# Designing a minibinder for a Staphylococcus iron-sulfur cluster-binding protein

Target sequence: MAKKPIQRNAIIALAHFKEEDAIPDLKEVAENDPRPLIRATAFWAIGQIQGDLAKPYIMAHYENEDEEVQIEMLKGLEMRRDG

Starting binder sequence: DDDDDDNVLNILHKLLVRLAKKITDKLEDLAESGNDEEAKKVAEEVISFFKPIADDFKAEVDDGDDDDDAARRIFYLLEDFLYYLEYFLEEISQ

Every structure and binding outcome here is a computed prediction, and none comes from an experiment.

## The surface from target Ala10 to Asp21

### Step 1

Does the binder replacement Leu16→Ile enhance predicted affinity over the starting design?

Result: No, predicted affinity is diminished, and Leu16 stays. Leucine only grazes target Ala10 and Leu14, whereas isoleucine packs against Ala10, so the contacts do not explain the decline. Isoleucine branches close to the backbone and may fit this spot in the binder's first helix less comfortably.

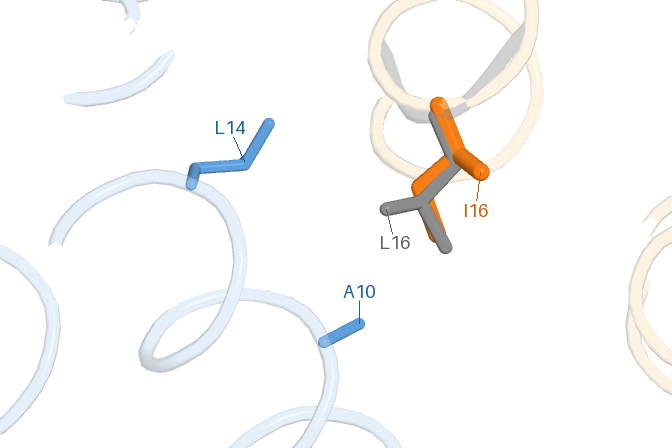
Leu16→Ile beside target Ala10 and Leu14, with the old side chain in gray, the new one in orange and target residues in blue. Dashes in these pictures mark polar contacts in a single prediction; the text follows the consensus of the predictions, so the two can differ.

### Step 2

Is the Phe50→Met variant predicted to bind less well than the best design so far?

Result: No, about as well, and Phe50 is retained. Both side chains rest against target Ala13 and Phe17, suggesting that flexible, nonpolar methionine can stand in for the ring. Elsewhere, binder Phe57 gains contact with target Ala10, while binder Leu19 loses target Glu19.

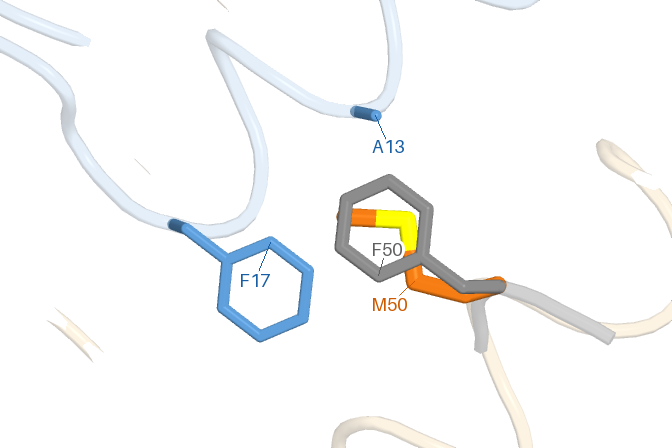
Phe50→Met with target Ala13 and Phe17.

### Step 3

Is Lys22→Val + Ile23→Leu predicted to be better, worse or the same for binding?

Result: Far worse, so neither is kept. In the first helix, Lys22 forms salt bridges with target Glu19 and Asp21; short, uncharged valine merely brushes Glu19. Position 23 contacts target Phe17 either way. Losing the charge pairs is the likelier cause, though the replacements are not tested separately.

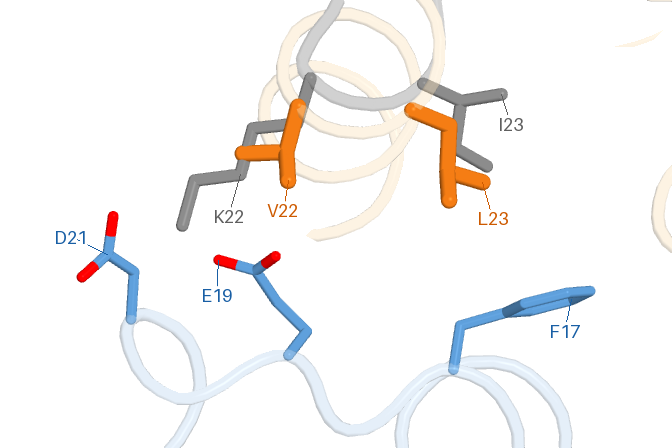
Lys22→Val + Ile23→Leu with target Phe17, Glu19 and Asp21.

### Step 4

Leu19→Tyr + Phe50→Tyr: good idea or bad idea for predicted binding?

Result: Bad idea; predicted binding drops sharply, and both are discarded. Tyr19 keeps leucine's contact with target Phe17 but loses Glu19. Tyr50 still packs on target Ala13 and Phe17, adding a hydrogen bond to the Ala13 backbone. Binder Phe57 gains target Ala10, but binder Ile23 loses Phe17 and binder Glu45 loses its hydrogen bond to target His16. Two larger, more polar side chains may crowd this patch.

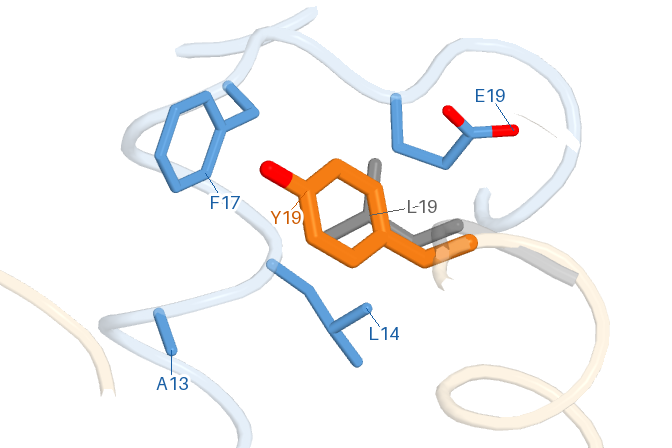
Leu19→Tyr with target Ala13, Leu14, Phe17 and Glu19.

### Step 5

Does Val46→Lys + Ala71→Ser enhance predicted affinity over the best design so far?

Result: No, it is greatly diminished, and the pair is dropped. Val46, in the second helix, lies against target Phe17, while Ala71, in the third, hardly reaches target Ile6. The variant cannot be placed reliably on the target, so its contacts are unknown. A charge in the nonpolar packing around Phe17 is a plausible problem, but the serine may contribute.

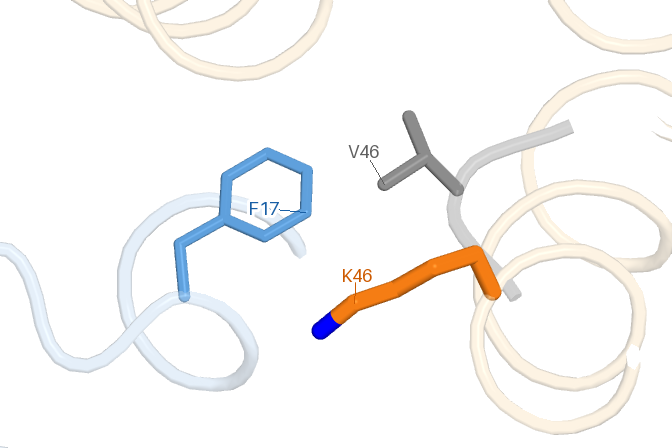
Val46→Lys with target Phe17.

## Binder loops and the helical faces

### Step 6

Is Asp4→Gln + Asp67→Glu predicted to bind less well than the best design so far?

Result: No, about as well, and the design stays unchanged. Both positions lie in binder loops and make no lasting target contact before or after, which probably explains the tolerance.

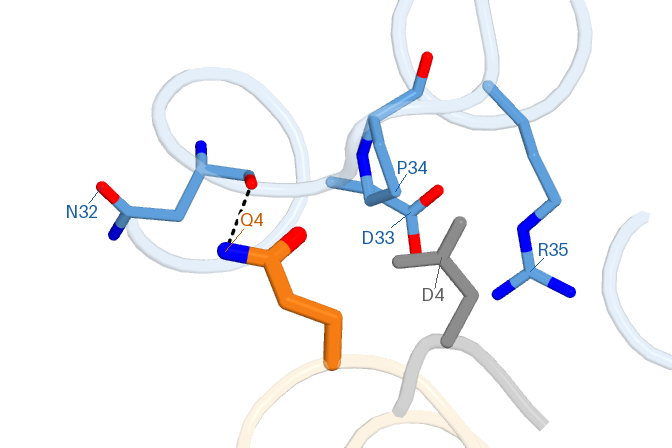
Asp4→Gln with target Asn32, Asp33, Pro34 and Arg35.

### Step 7

How does Asp2→Pro + Ile53→Leu compare with the best design so far in predicted binding: better, worse or the same?

Result: Better, and both are carried forward. Loop position 2 has no steady target contact either way. In the second helix, Ile53 only skims target Asn9 and Ala13, whereas leucine packs against Asn9 and Ala10. Binder Glu45 gains packing with target Phe17 and binder Phe57 with Ala10, though binder Phe50 loses Ala13. Leucine's shape may fill this space better, but a contribution from proline cannot be excluded.

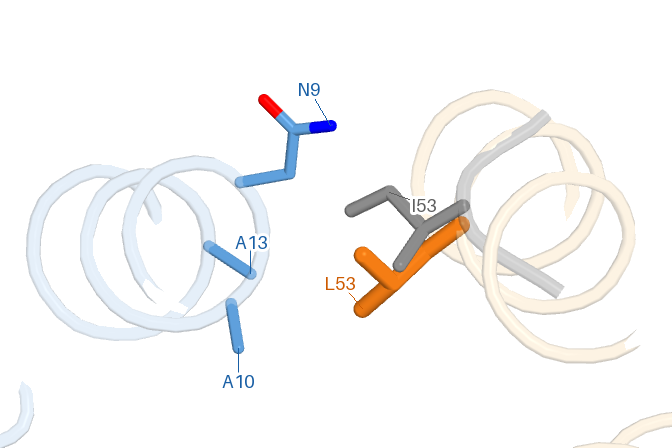
Ile53→Leu with target Asn9, Ala10 and Ala13.

### Step 8

Is Ile11→Arg + Phe50→Ile a good or bad idea for predicted binding?

Result: A bad one; predicted binding falls steeply, and neither is kept. Binder Ile11 packs on target Asp25, and arginine reaches both Asp25 and Glu28 with salt bridges. However, binder Lys14 loses its own bridge to Asp25. Ile50 gives up phenylalanine's contact with target Phe17, which binder Glu45 also loses. Since methionine is tolerated at position 50, isoleucine may lack the reach, although arginine could share the blame.

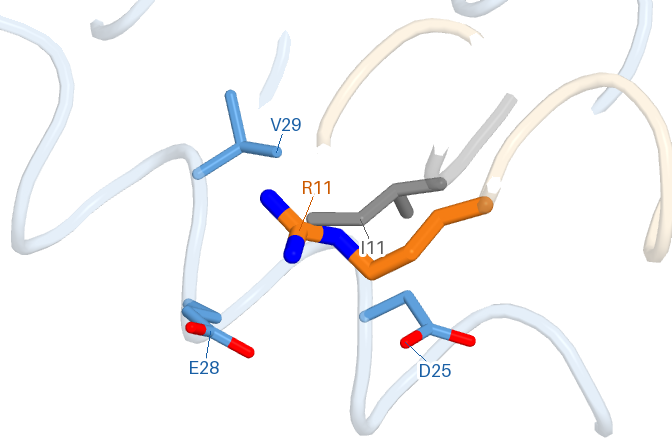
Ile11→Arg with target Asp25, Glu28 and Val29.

### Step 9

Does Glu60→Leu enhance predicted affinity over the best design so far?

Result: No, it is diminished, so Glu60 stays. This second-helix glutamate packs on target Ile6, and leucine touches both Ile6 and Lys3. Binder Ile11 gains target Val29, but binder Leu9 loses Ile6 and binder Phe57 loses Ala10. Leucine may disturb neighboring packing, and it removes a negative charge near the positive Lys3.

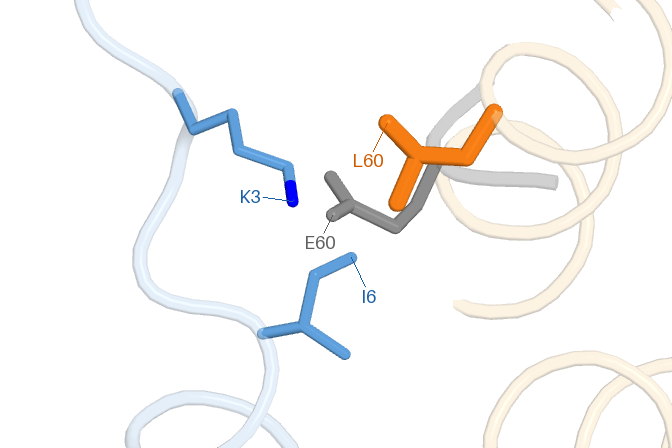
Glu60→Leu with target Lys3 and Ile6.

## Around target Gln7 and the polar margins

### Step 10

Is the Asp6→Asn variant predicted to bind less well than the best design so far?

Result: Yes, less well, and Asp6 remains. From the loop before the first helix, Asp6 hydrogen-bonds to target Gln7 and forms a salt bridge with Arg35, despite the like charge of nearby target Asp33. Asparagine, similar in shape but neutral, holds no steady contact. Binder Asp5 takes up a bridge to Arg35, apparently without making up the loss. The charge seems to matter at position 6 itself.

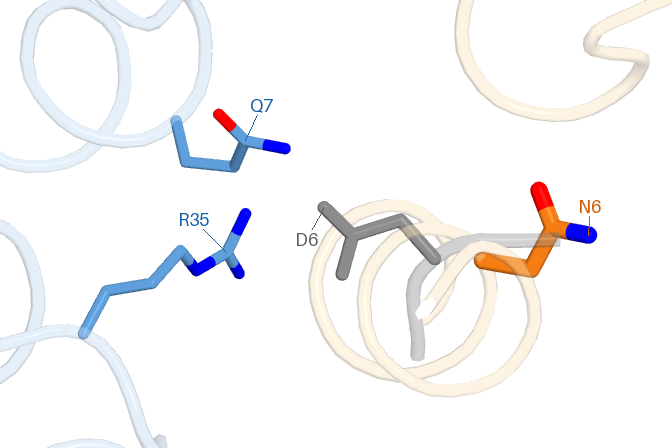
Asp6→Asn with target Gln7 and Arg35.

### Step 11

Would Arg18→Lys + Asp56→Met be predicted to bind better, worse or the same?

Result: Worse, and both are set aside. Arg18, in the first helix, hydrogen-bonds to the backbone of target Asp21 and pairs with Asp25. Lysine keeps the charge but neither contact, perhaps because it lacks arginine's reach and broad hydrogen-bonding tip. Met56 exchanges aspartate's hydrogen bond to target Asn9 for simple packing. Either loss could be responsible.

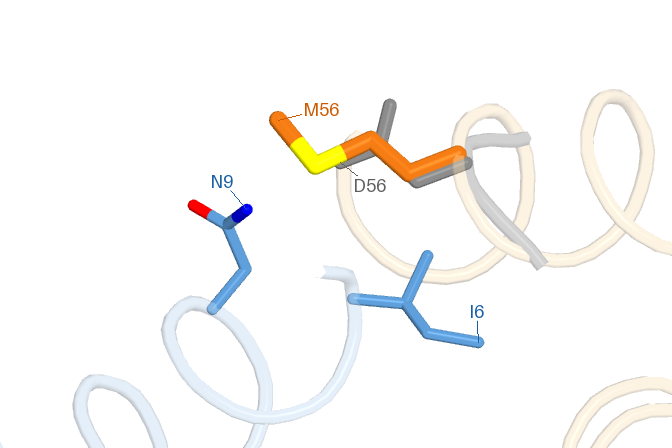
Asp56→Met with target Ile6 and Asn9.

### Step 12

Val8→Thr: good idea or bad idea for predicted binding?

Result: Good idea; predicted affinity rises, and Thr8 joins the best design so far. Near the start of the first helix, threonine preserves valine's packing on target Gln7 and Val29, while its hydroxyl adds a hydrogen bond to Asp33. Binder Ile11 gains target Glu28 and Val29, though binder Leu12 loses Ala10. The likely benefit is a polar partner for Asp33 with almost no change in shape.

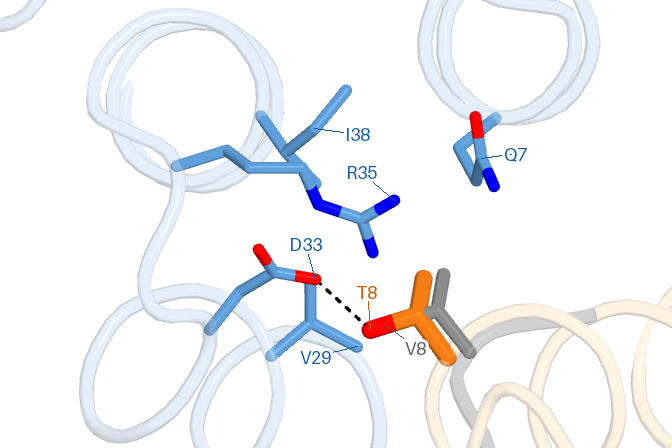
Val8→Thr with target Gln7, Val29, Asp33, Arg35 and Ile38.

### Step 13

With Thr8 in place, does Glu60→Leu enhance predicted affinity over the best design so far?

Result: No, it is diminished, and Glu60 stays. Both side chains pack on target Ile6. Binder Leu12 regains target Ala10, but binder Phe57 loses it, as in step 9. The repetition suggests that leucine unsettles this part of the second helix.

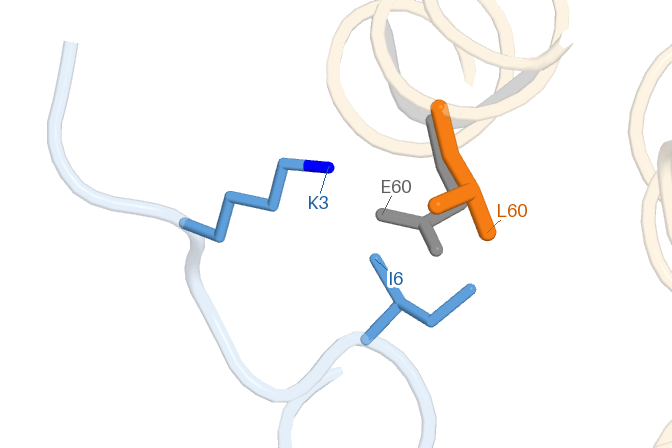
Glu60→Leu with target Lys3 and Ile6.

### Step 14

Is Asp5→Glu + Glu60→Leu predicted to bind less well than the best design so far?

Result: Yes, much less well, so neither is adopted. Loop position 5 has no steady target contact in either form, and Leu60 keeps the contact with target Ile6. Binder Phe57 again loses target Ala10, while binder Leu12 gains it and binder Phe49 gains Ala13. The drop exceeds that of Glu60→Leu alone, implicating Glu5, but the contacts do not show why.

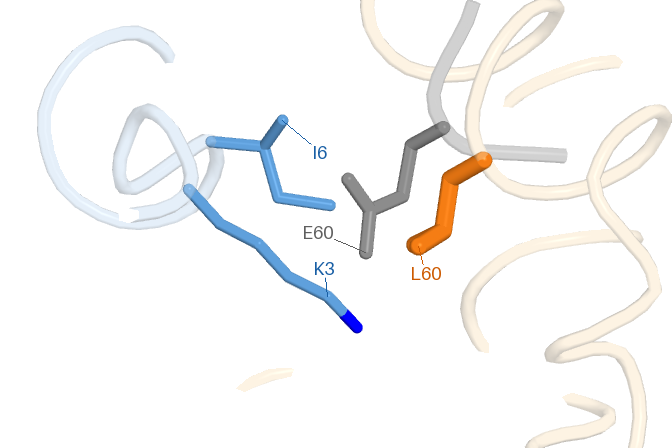
Glu60→Leu, made together with Asp5→Glu, beside target Lys3 and Ile6.

### Step 15

Is Asp6→Asn + Arg18→Lys better, worse or the same for predicted binding?

Result: Worse, and both original residues remain. Asn6 lets go of target Gln7 and Arg35, and Lys18 lets go of the target's Asp21 backbone and Asp25. Asp6→Asn already lowers predicted binding alone, so lysine's share is uncertain.

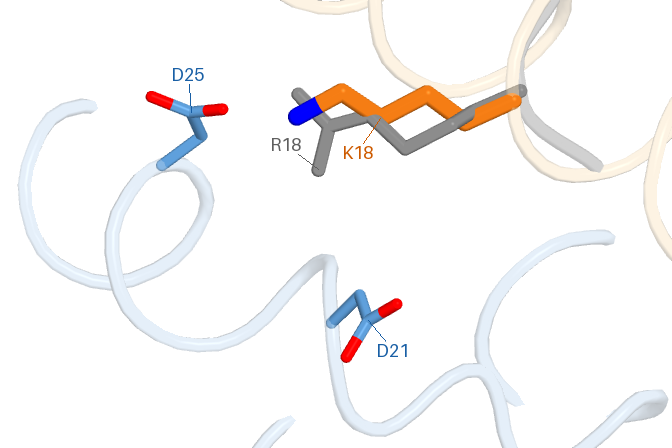
Arg18→Lys with target Asp21 and Asp25.

### Step 16

Is Asp6→Met + Leu12→Tyr a good or bad idea for predicted binding?

Result: A bad one; predicted binding plunges, and the pair is dropped. Asp6 has its polar links to target Gln7 and Arg35, and Leu12, in the first helix, nestles against target Gln7 and Ile11. No dependable binding arrangement emerges for the variant. Methionine cannot form the salt bridge and tyrosine may be too bulky, but their effects cannot be separated.

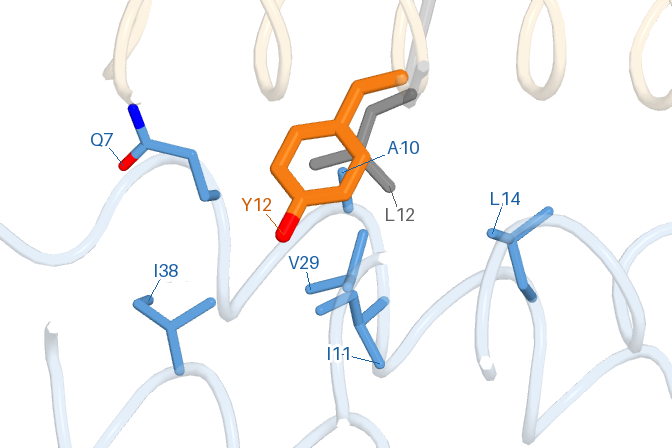
Leu12→Tyr with target Gln7, Ala10, Ile11, Leu14, Val29 and Ile38.

### Step 17

Does Asp1→Ser + Leu12→Ile enhance predicted affinity over the best design so far?

Result: Yes, it is enhanced, and both are kept. Position 1 has no steady target contact before or after. Ile12 retains leucine's packing on target Gln7 and Ile11 and adds Ala10. A closer fit at the same size is a reasonable explanation, though the serine may also help.

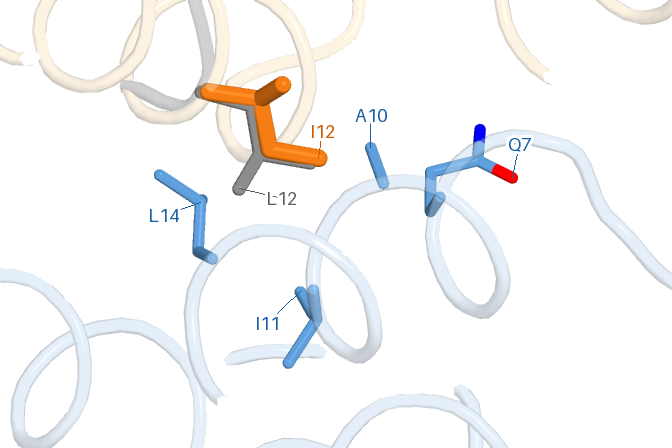
Leu12→Ile with target Gln7, Ala10, Ile11 and Leu14.

## What the target wants from a binder

The best design overall carries Asp1→Ser + Asp2→Pro + Val8→Thr + Leu12→Ile + Ile53→Leu. It is predicted to bind far better than the starting design, with a confidently modelled interface.

Final binder sequence: SPDDDDNTLNIIHKLLVRLAKKITDKLEDLAESGNDEEAKKVAEEVISFFKPLADDFKAEVDDGDDDDDAARRIFYLLEDFLYYLEYFLEEISQ

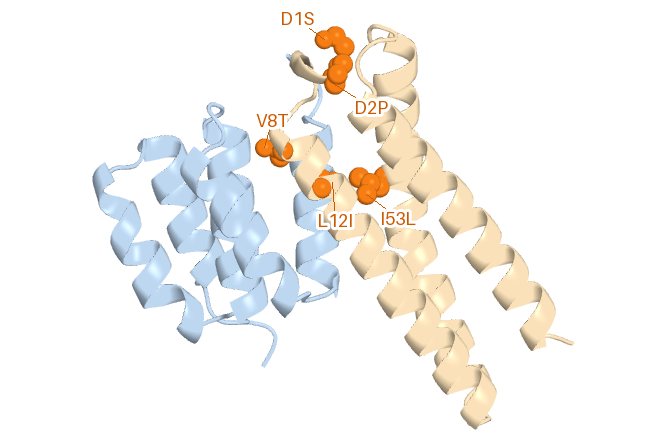
The final complex, with the target in pale blue, the binder in pale orange and side chains that differ from the start as orange spheres.

The predictions favor a well-fitted nonpolar center, supplied by the binder's first two helices. Binder Leu9, Ile12, Leu53 and Phe57 cover the patch formed by target Ile6, Gln7, Asn9, Ala10 and Ile11. Binder Leu15 and Leu16 meet target Leu14, while binder Leu19, Val46, Phe49 and Phe50 surround target Phe17. Shape appears to matter at each site: leucine is preferred at 16, the improved variants carry isoleucine at 12 and leucine at 53, and methionine is tolerated at 50.

Around this center, the predictions favor matched polar partners. Binder Asp6 pairs with target Arg35 and Gln7, and binder Thr8 offers a small hydroxyl to target Asp33. Positive binder residues Lys14, Arg18 and Lys22 face target Glu19, Asp21 and Asp25. Binder Glu45 and Asp56 hydrogen-bond to target His16 and Asn9 respectively, and in the final model binder Glu60 and Asp63 form salt bridges with target Lys3.

The clearest replacements to avoid, each predicted to weaken binding alone, are Asp6→Asn, Leu16→Ile and Glu60→Leu. Paired replacements also argue, less directly, against removing the charge at binder position 22, shortening Arg18, adding bulky or charged side chains to the center, or putting isoleucine at 50. A new hydrogen bond or salt bridge appears most useful when the surrounding contacts largely survive.